# Side-chain swaps in a minibinder for a UPF0102 protein

The target is UPF0102 protein SAMN02745885_00201 from Carboxydocella.

Target sequence: MKKKELGNLGEEIAAQYLAQQGYKIIARNLKLKKGEVDILCKDSENNLVLVEVKTCSKFSPVPAIENITRVKKNRLRRLWQELTSIYNCDNGYIMAIAIYYEGHETNIMAYILD

Starting binder sequence: MSKKLEKLLKKQADYIIANGIRGRFFLIYQKSDGTPTGYSFDASDLTPEEIREEFDKFLELVEQ

Here is the predicted structure of the unmutated complex.
Amino acid sequence: MKKKELGNLGEEIAAQYLAQQGYKIIARNLKLKKGEVDILCKDSENNLVLVEVKTCSKFSPVPAIENITRVKKNRLRRLWQELTSIYNCDNGYIMAIAIYYEGHETNIMAYILD
Amino acid sequence: MSKKLEKLLKKQADYIIANGIRGRFFLIYQKSDGTPTGYSFDASDLTPEEIREEFDKFLELVEQ
């Protein structure tokens, strides 16, 4: 599977996972002035959730997590400010999702950025 | 099957511990029949051993 196809599959898996957990998907691949959001959703308490997704076809999902937590935070915070203005919502969080997919099995590791 | 998952979970834990990654984690595994198992924990104040224990608890849930 090529990297592009794997990334598209991973975002679909992440969206399905979020839907199964009761999140309401608002948008995918949302383009804003300050960048792109992989998935925008709301949780069951109506919090706005900005989701960044990284997918690996090999058993090493870990570089994805490092990138999300270190370099991406400031950019995600600026995207967050734009989103809260658009949706008139000041409650929510940023979620990072790392997905490992092999065969017919998936492993998902998600965490909330503090 | 469970050996593949166990190896994957150990490497995820190893990476988190080695790089000092903390916060609240959500773990999901979906079997080939579509059955999902979910687990979450807060790693903010956990030792490396406690983090490994959380991953082991998740593995046990999947294997039930």

All structures and binding changes here are computational predictions, not experimental observations.

## Ile16Met and Leu27Lys

Binder Ile16, in the first helix, and Leu27, in the first strand, both touch target Met109. Is the Ile16Met/Leu27Lys mutant a predicted upgrade or downgrade for binding?

Result: A downgrade, so the starting design remains the parent. No reliable bound arrangement emerges. Burying a charge beside methionine may be costly, but either swap could be responsible.

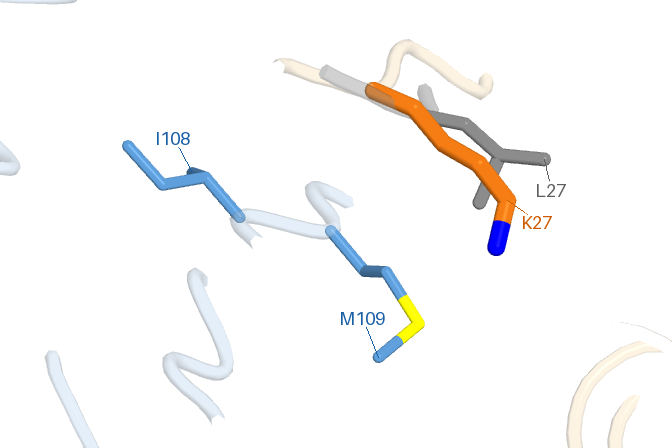
Leu27Lys near target Ile108 and Met109, with the old side chain gray, the new one orange and target residues blue. The close-ups each come from a single predicted structure, whose polar contacts are dashed; the text counts only contacts that most of the models share.

## Ile28Ala

Binder Ile28, in the first strand, touches target Tyr17 and Ile108 and pairs with the latter's backbone. What verdict describes the predicted binding consequence of Ile28Ala?

Result: Improvement. It is large, and this mutant becomes the parent. Alanine keeps those contacts, and binder Lys11 now meets target Pro61. A smaller side chain probably lets the paired strands settle together more comfortably.

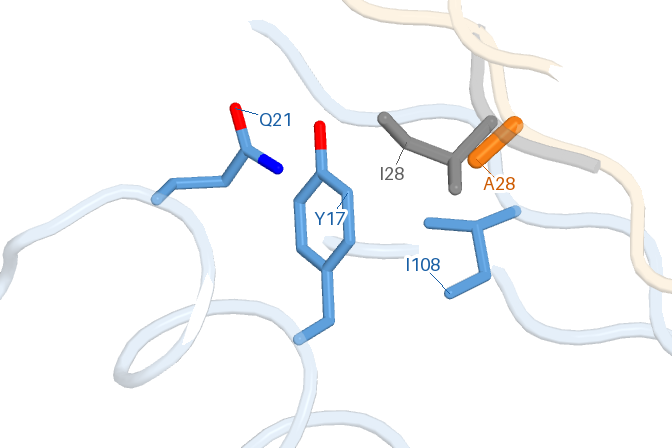
Ile28Ala beside target Tyr17, Gln21 and Ile108.

## Lys11Ala and Tyr29Phe

Binder helix residue Lys11 touches target Pro61. On the binder strand, Tyr29 lies against target Phe59, Glu105, Thr106 and Asn107, hydrogen-bonding to Glu105. Would Lys11Ala with Tyr29Phe be a gain or a loss for predicted binding?

Result: A gain, and both swaps carry forward. The packing persists without the hydrogen bond, suggesting that the hydroxyl is dispensable, though neither swap can take sole credit.

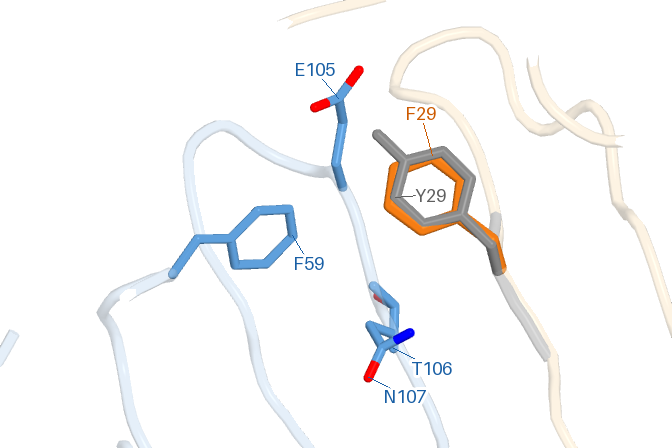
Tyr29Phe among target Phe59, Glu105, Thr106 and Asn107.

## Ala28Ile and Phe55Glu

Binder Ala28 touches target Tyr17 and Ile108, while Phe55, in the binder's second helix, meets target Met109. Does Ala28Ile with Phe55Glu strengthen or weaken the modelled complex?

Result: Weakens it greatly, and the parent stays. The binder has no dependable placement. Restored bulk at 28 and a charge near target Met109 may both contribute.

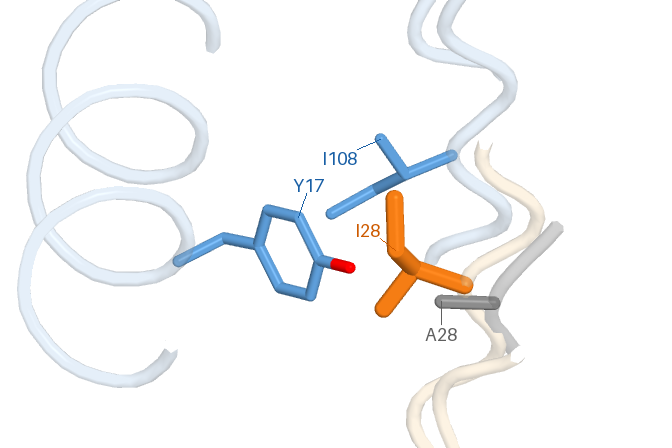
Ala28Ile beside target Tyr17 and Ile108.

## Ala28Gly

Ala28Gly removes the methyl group from the binder residue facing target Tyr17 and Ile108. Is it an upgrade or a downgrade for predicted binding?

Result: A downgrade, so alanine stays. Glycine keeps the strand pairing and adds a backbone hydrogen bond to target Asn107, but loses the packing. It is probably too small and flexible here.

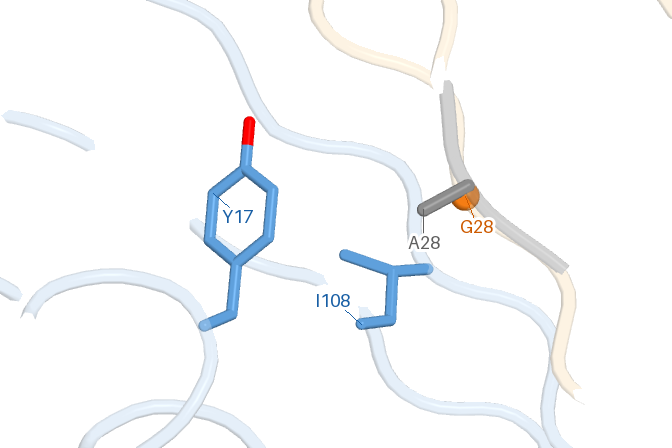
Ala28Gly beside target Tyr17 and Ile108.

## Leu27Phe

Binder strand residue Leu27 rests against target Met109. What is the expected binding consequence of Leu27Phe?

Result: Decline. It is steep, and leucine stays. Phenylalanine still touches target Met109, and binder Leu5 reaches target Asn107, so the contacts do not explain the drop. The rigid ring may fit poorly.

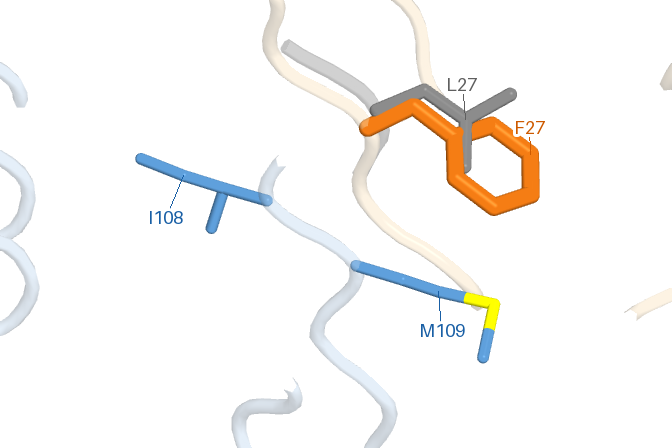
Leu27Phe near target Ile108 and Met109.

## Gln12Glu

Gln12, in the binder's first helix, hydrogen-bonds to target Asn107 and touches target Met109. Would Gln12Glu be a predicted gain or loss for binding?

Result: Neither one, and the parent is kept. Glutamate makes the same contacts, probably because it has a similar shape and can also accept a hydrogen bond.

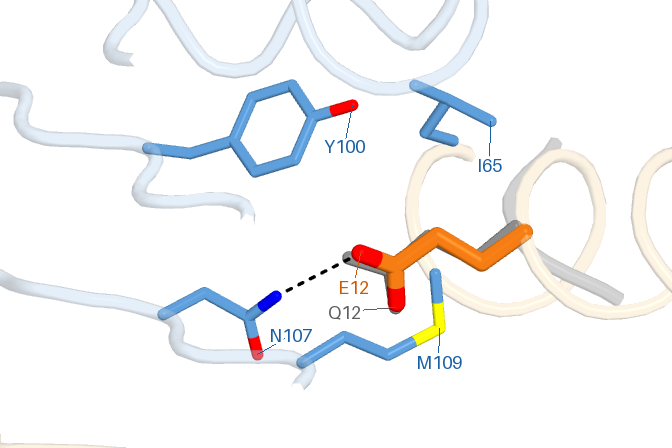
Gln12Glu with target Ile65, Tyr100, Asn107 and Met109.

## Leu27Phe and Gln30Leu

Along the binder strand, Leu27 touches target Met109 and Gln30 pairs with the backbone of target Thr106. Does Leu27Phe with Gln30Leu strengthen or weaken the predicted complex?

Result: Weakens it greatly, so neither is kept. Leu30 retains the pairing and adds packing against target Thr106, but binder Leu5 and Phe29 lose target Phe59. Phe27 still meets target Met109 and, given its effect alone, could explain the drop.

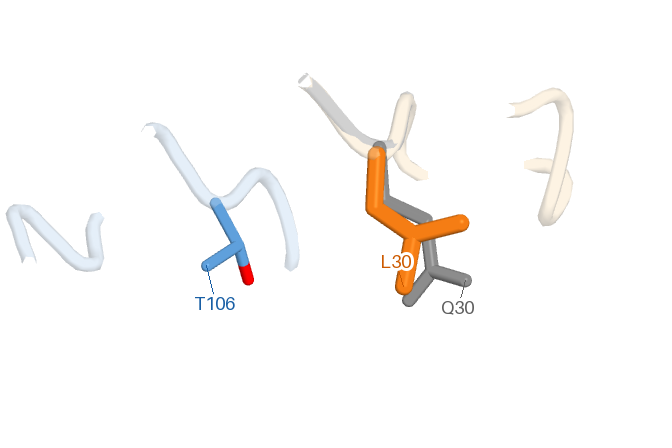
Gln30Leu beside target Thr106.

## Tyr15Lys and Phe29Arg

Binder helix residue Tyr15 touches target Ile65 and Glu66, hydrogen-bonding to the Ile65 backbone. Binder Phe29 covers target Phe59 and Glu105 through Asn107. Is Tyr15Lys with Phe29Arg a predicted upgrade or downgrade?

Result: A large downgrade, and the parent stands. No convincing complex forms in the model. Flexible, charged chains may be poor substitutes for these rings, though their separate effects are unknown.

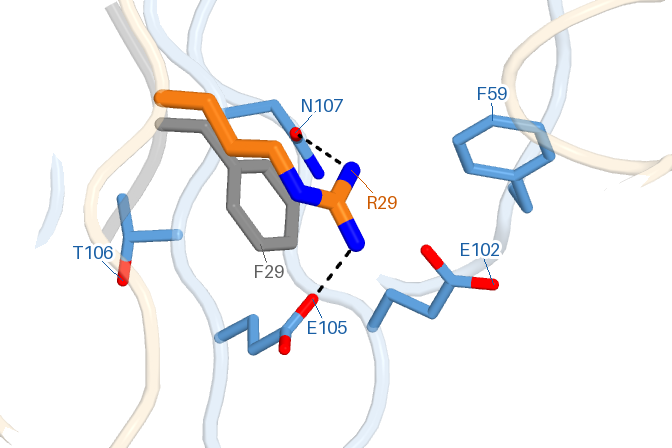
Phe29Arg among target Phe59, Glu102, Glu105, Thr106 and Asn107.

## Leu27Ser and Ala28Ile

Binder Leu27 faces target Met109, while its neighbour Ala28 faces target Tyr17 and Ile108. Which word sums up the computed binding effect of Leu27Ser with Ala28Ile?

Result: Decline. It is large, and both swaps are dropped. The binder's placement becomes uncertain, perhaps because one face of the strand loses hydrophobic contact while the other becomes crowded.

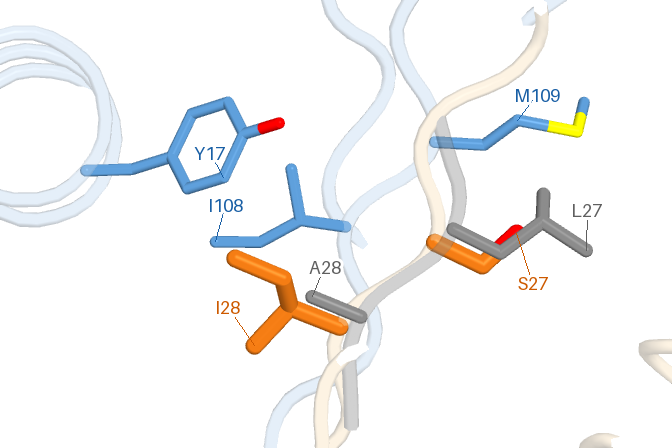
Ala28Ile and Leu27Ser with target Tyr17, Ile108 and Met109.

## Phe29Tyr and Phe55Lys

Binder Phe29 lies against target Phe59 and Glu105 through Asn107, and binder Phe55 against target Met109. Would Phe29Tyr with Phe55Lys be a gain or a loss for modelled binding?

Result: A loss, so both phenylalanines stay. Tyr29 regains its hydrogen bond to target Glu105, and the binder's Ala28 backbone bonds to target Asn107. Lys55 only grazes target Met109, a loss of cover that may outweigh those bonds.

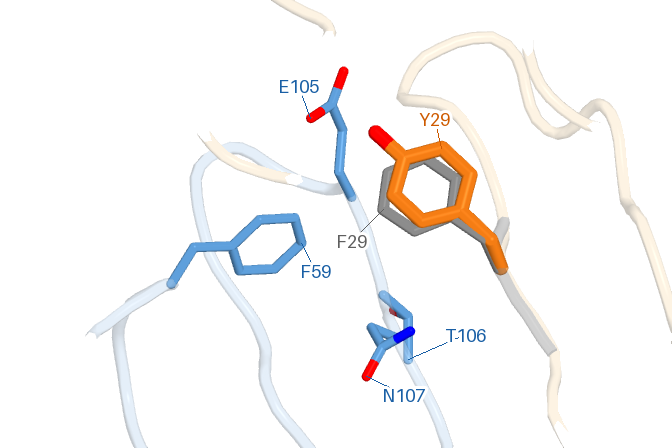
Phe29Tyr among target Phe59, Glu105, Thr106 and Asn107.

## Ala28Ile

Binder Ala28 sits against target Tyr17 and Ile108. Does Ala28Ile by itself strengthen or weaken the computed complex?

Result: Weakens it, and alanine remains. Isoleucine preserves the packing and backbone pairing, and binder Leu5 gains target Asn107. The contacts alone give no reason, but with glycine also worse, a methyl group seems the best fit of the three.

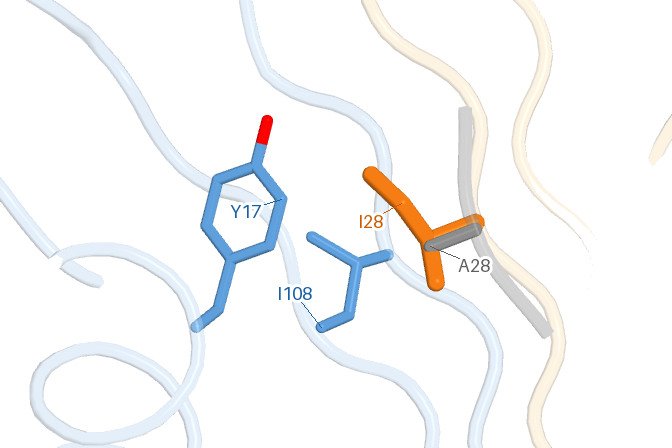
Ala28Ile beside target Tyr17 and Ile108.

## Ser32Glu and Phe55Leu

Binder loop residue Ser32 touches target His104, and binder Phe55 touches target Met109. For predicted binding, is Ser32Glu with Phe55Leu an upgrade or a downgrade?

Result: A large downgrade, leaving the parent unchanged. Glu32 keeps its contact, and binder Leu5 and Phe26 gain target Asn107 and Ile112, respectively. Leu55 makes no lasting target contact and may lack the reach, although the new charge at 32 could also matter.

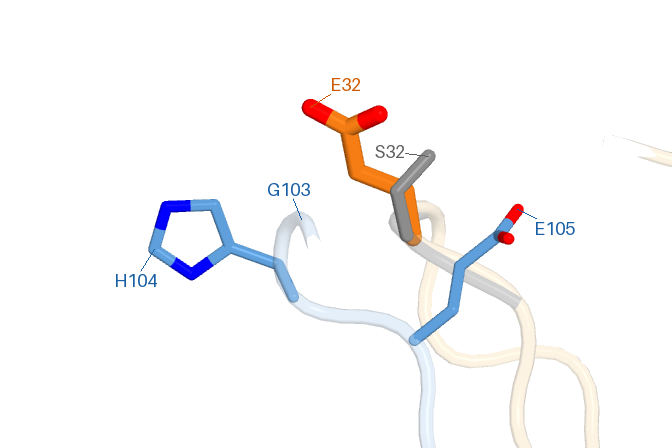
Ser32Glu near target Gly103, His104 and Glu105.

## Lys4Ser

Lys4, in the binder's first helix, touches target Phe59 and forms a salt bridge with target Glu102. What binding change is predicted for Lys4Ser?

Result: None. The mutant is about level with the parent, which stays. Serine still meets target Phe59 without the salt bridge, suggesting that this charge pair adds little.

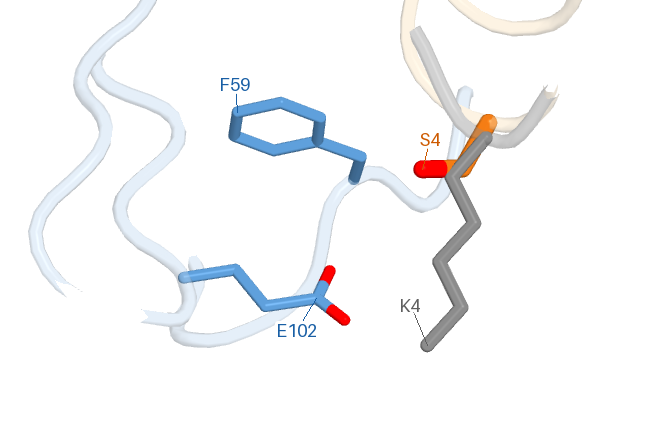
Lys4Ser near target Phe59 and Glu102.

## Tyr15Ala and Pro36Trp

Binder Tyr15 touches target Ile65 and Glu66 and bonds to the Ile65 backbone. Pro36, in the binder's second strand, has no consistent target contact. Would Tyr15Ala with Pro36Trp be an expected gain or loss for binding?

Result: A gain, and this mutant becomes the parent. Ala15 nestles against target Pro63 and Ile65. Trp36 reaches target Ile108, while binder Ala28 gives up its packing there. Either new hydrophobic contact could be helping.

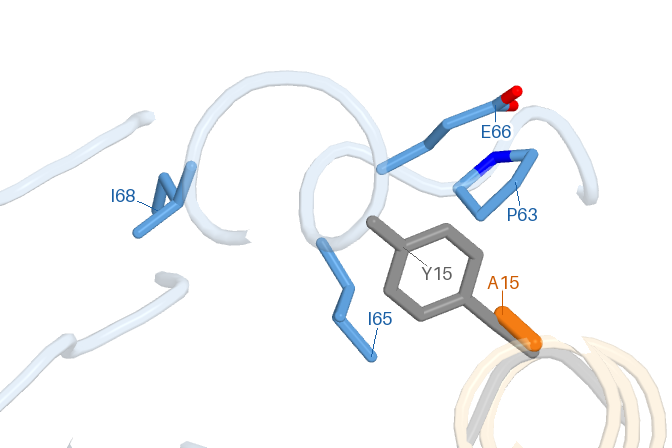
Tyr15Ala with target Pro63, Ile65, Glu66 and Ile68.

## Phe26Leu and Gln30Ile

On the binder's first strand, Phe26 touches target Ala110 and pairs with its backbone, while Gln30 pairs with target Thr106. Does Phe26Leu with Gln30Ile strengthen or weaken the predicted complex?

Result: Weakens it, so neither carries forward. The old contacts persist, and Ile30 adds packing against target Thr106. Binder Ala28 regains its packing with target Ile108, and binder Trp36 reaches target Tyr17 and Gln20. These additions leave the decline unexplained.

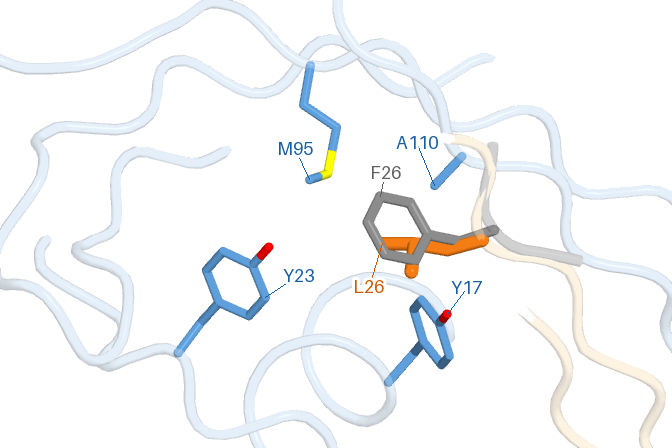
Phe26Leu among target Tyr17, Tyr23, Met95 and Ala110.

## What this target wants from a binder

The best design carries Lys11Ala, Tyr15Ala, Ile28Ala, Tyr29Phe and Pro36Trp. It is predicted to bind far better than the start, with a confidently modelled interface.

Final binder sequence: MSKKLEKLLKAQADAIIANGIRGRFFLAFQKSDGTWTGYSFDASDLTPEEIREEFDKFLELVEQ

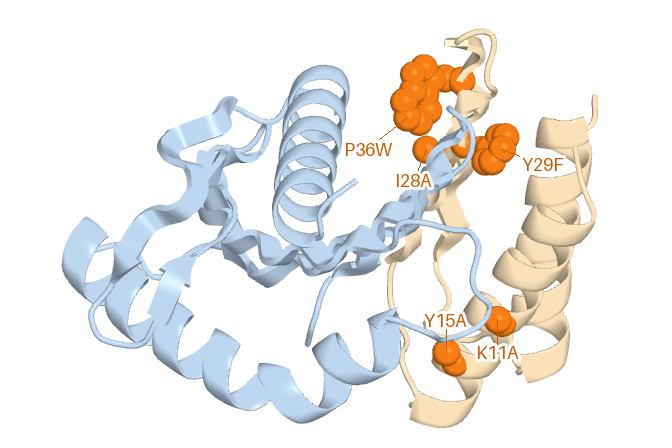
The final complex, with the target pale blue, the binder pale orange and side chains that differ from the start as orange spheres.

The predictions favor a binder strand whose positions 26, 28 and 30 pair with the backbones of target Ala110, Ile108 and Thr106. Size matters along this strand: alanine suits 28 better than isoleucine or glycine, and leucine suits 27 far better than phenylalanine.

They also favor hydrophobic cover for target Met109, supplied by binder Ile16, Phe25, Leu27 and Phe55, and an aromatic ring at binder position 29 against target Phe59 and Glu105 through Asn107. Binder Ala11 with Phe29, and Ala15 with Trp36, are supported as pairs. Binder position 12 accepts glutamine or glutamate opposite target Asn107, and the salt bridge from position 4 appears optional.

The predictions discourage polar or charged replacements in the hydrophobic cluster, a smaller side chain at 55, and positive charges at 15 and 29, although all of that evidence comes from double mutants. Overall, they reward a close fit more consistently than added contacts or hydrogen bonds.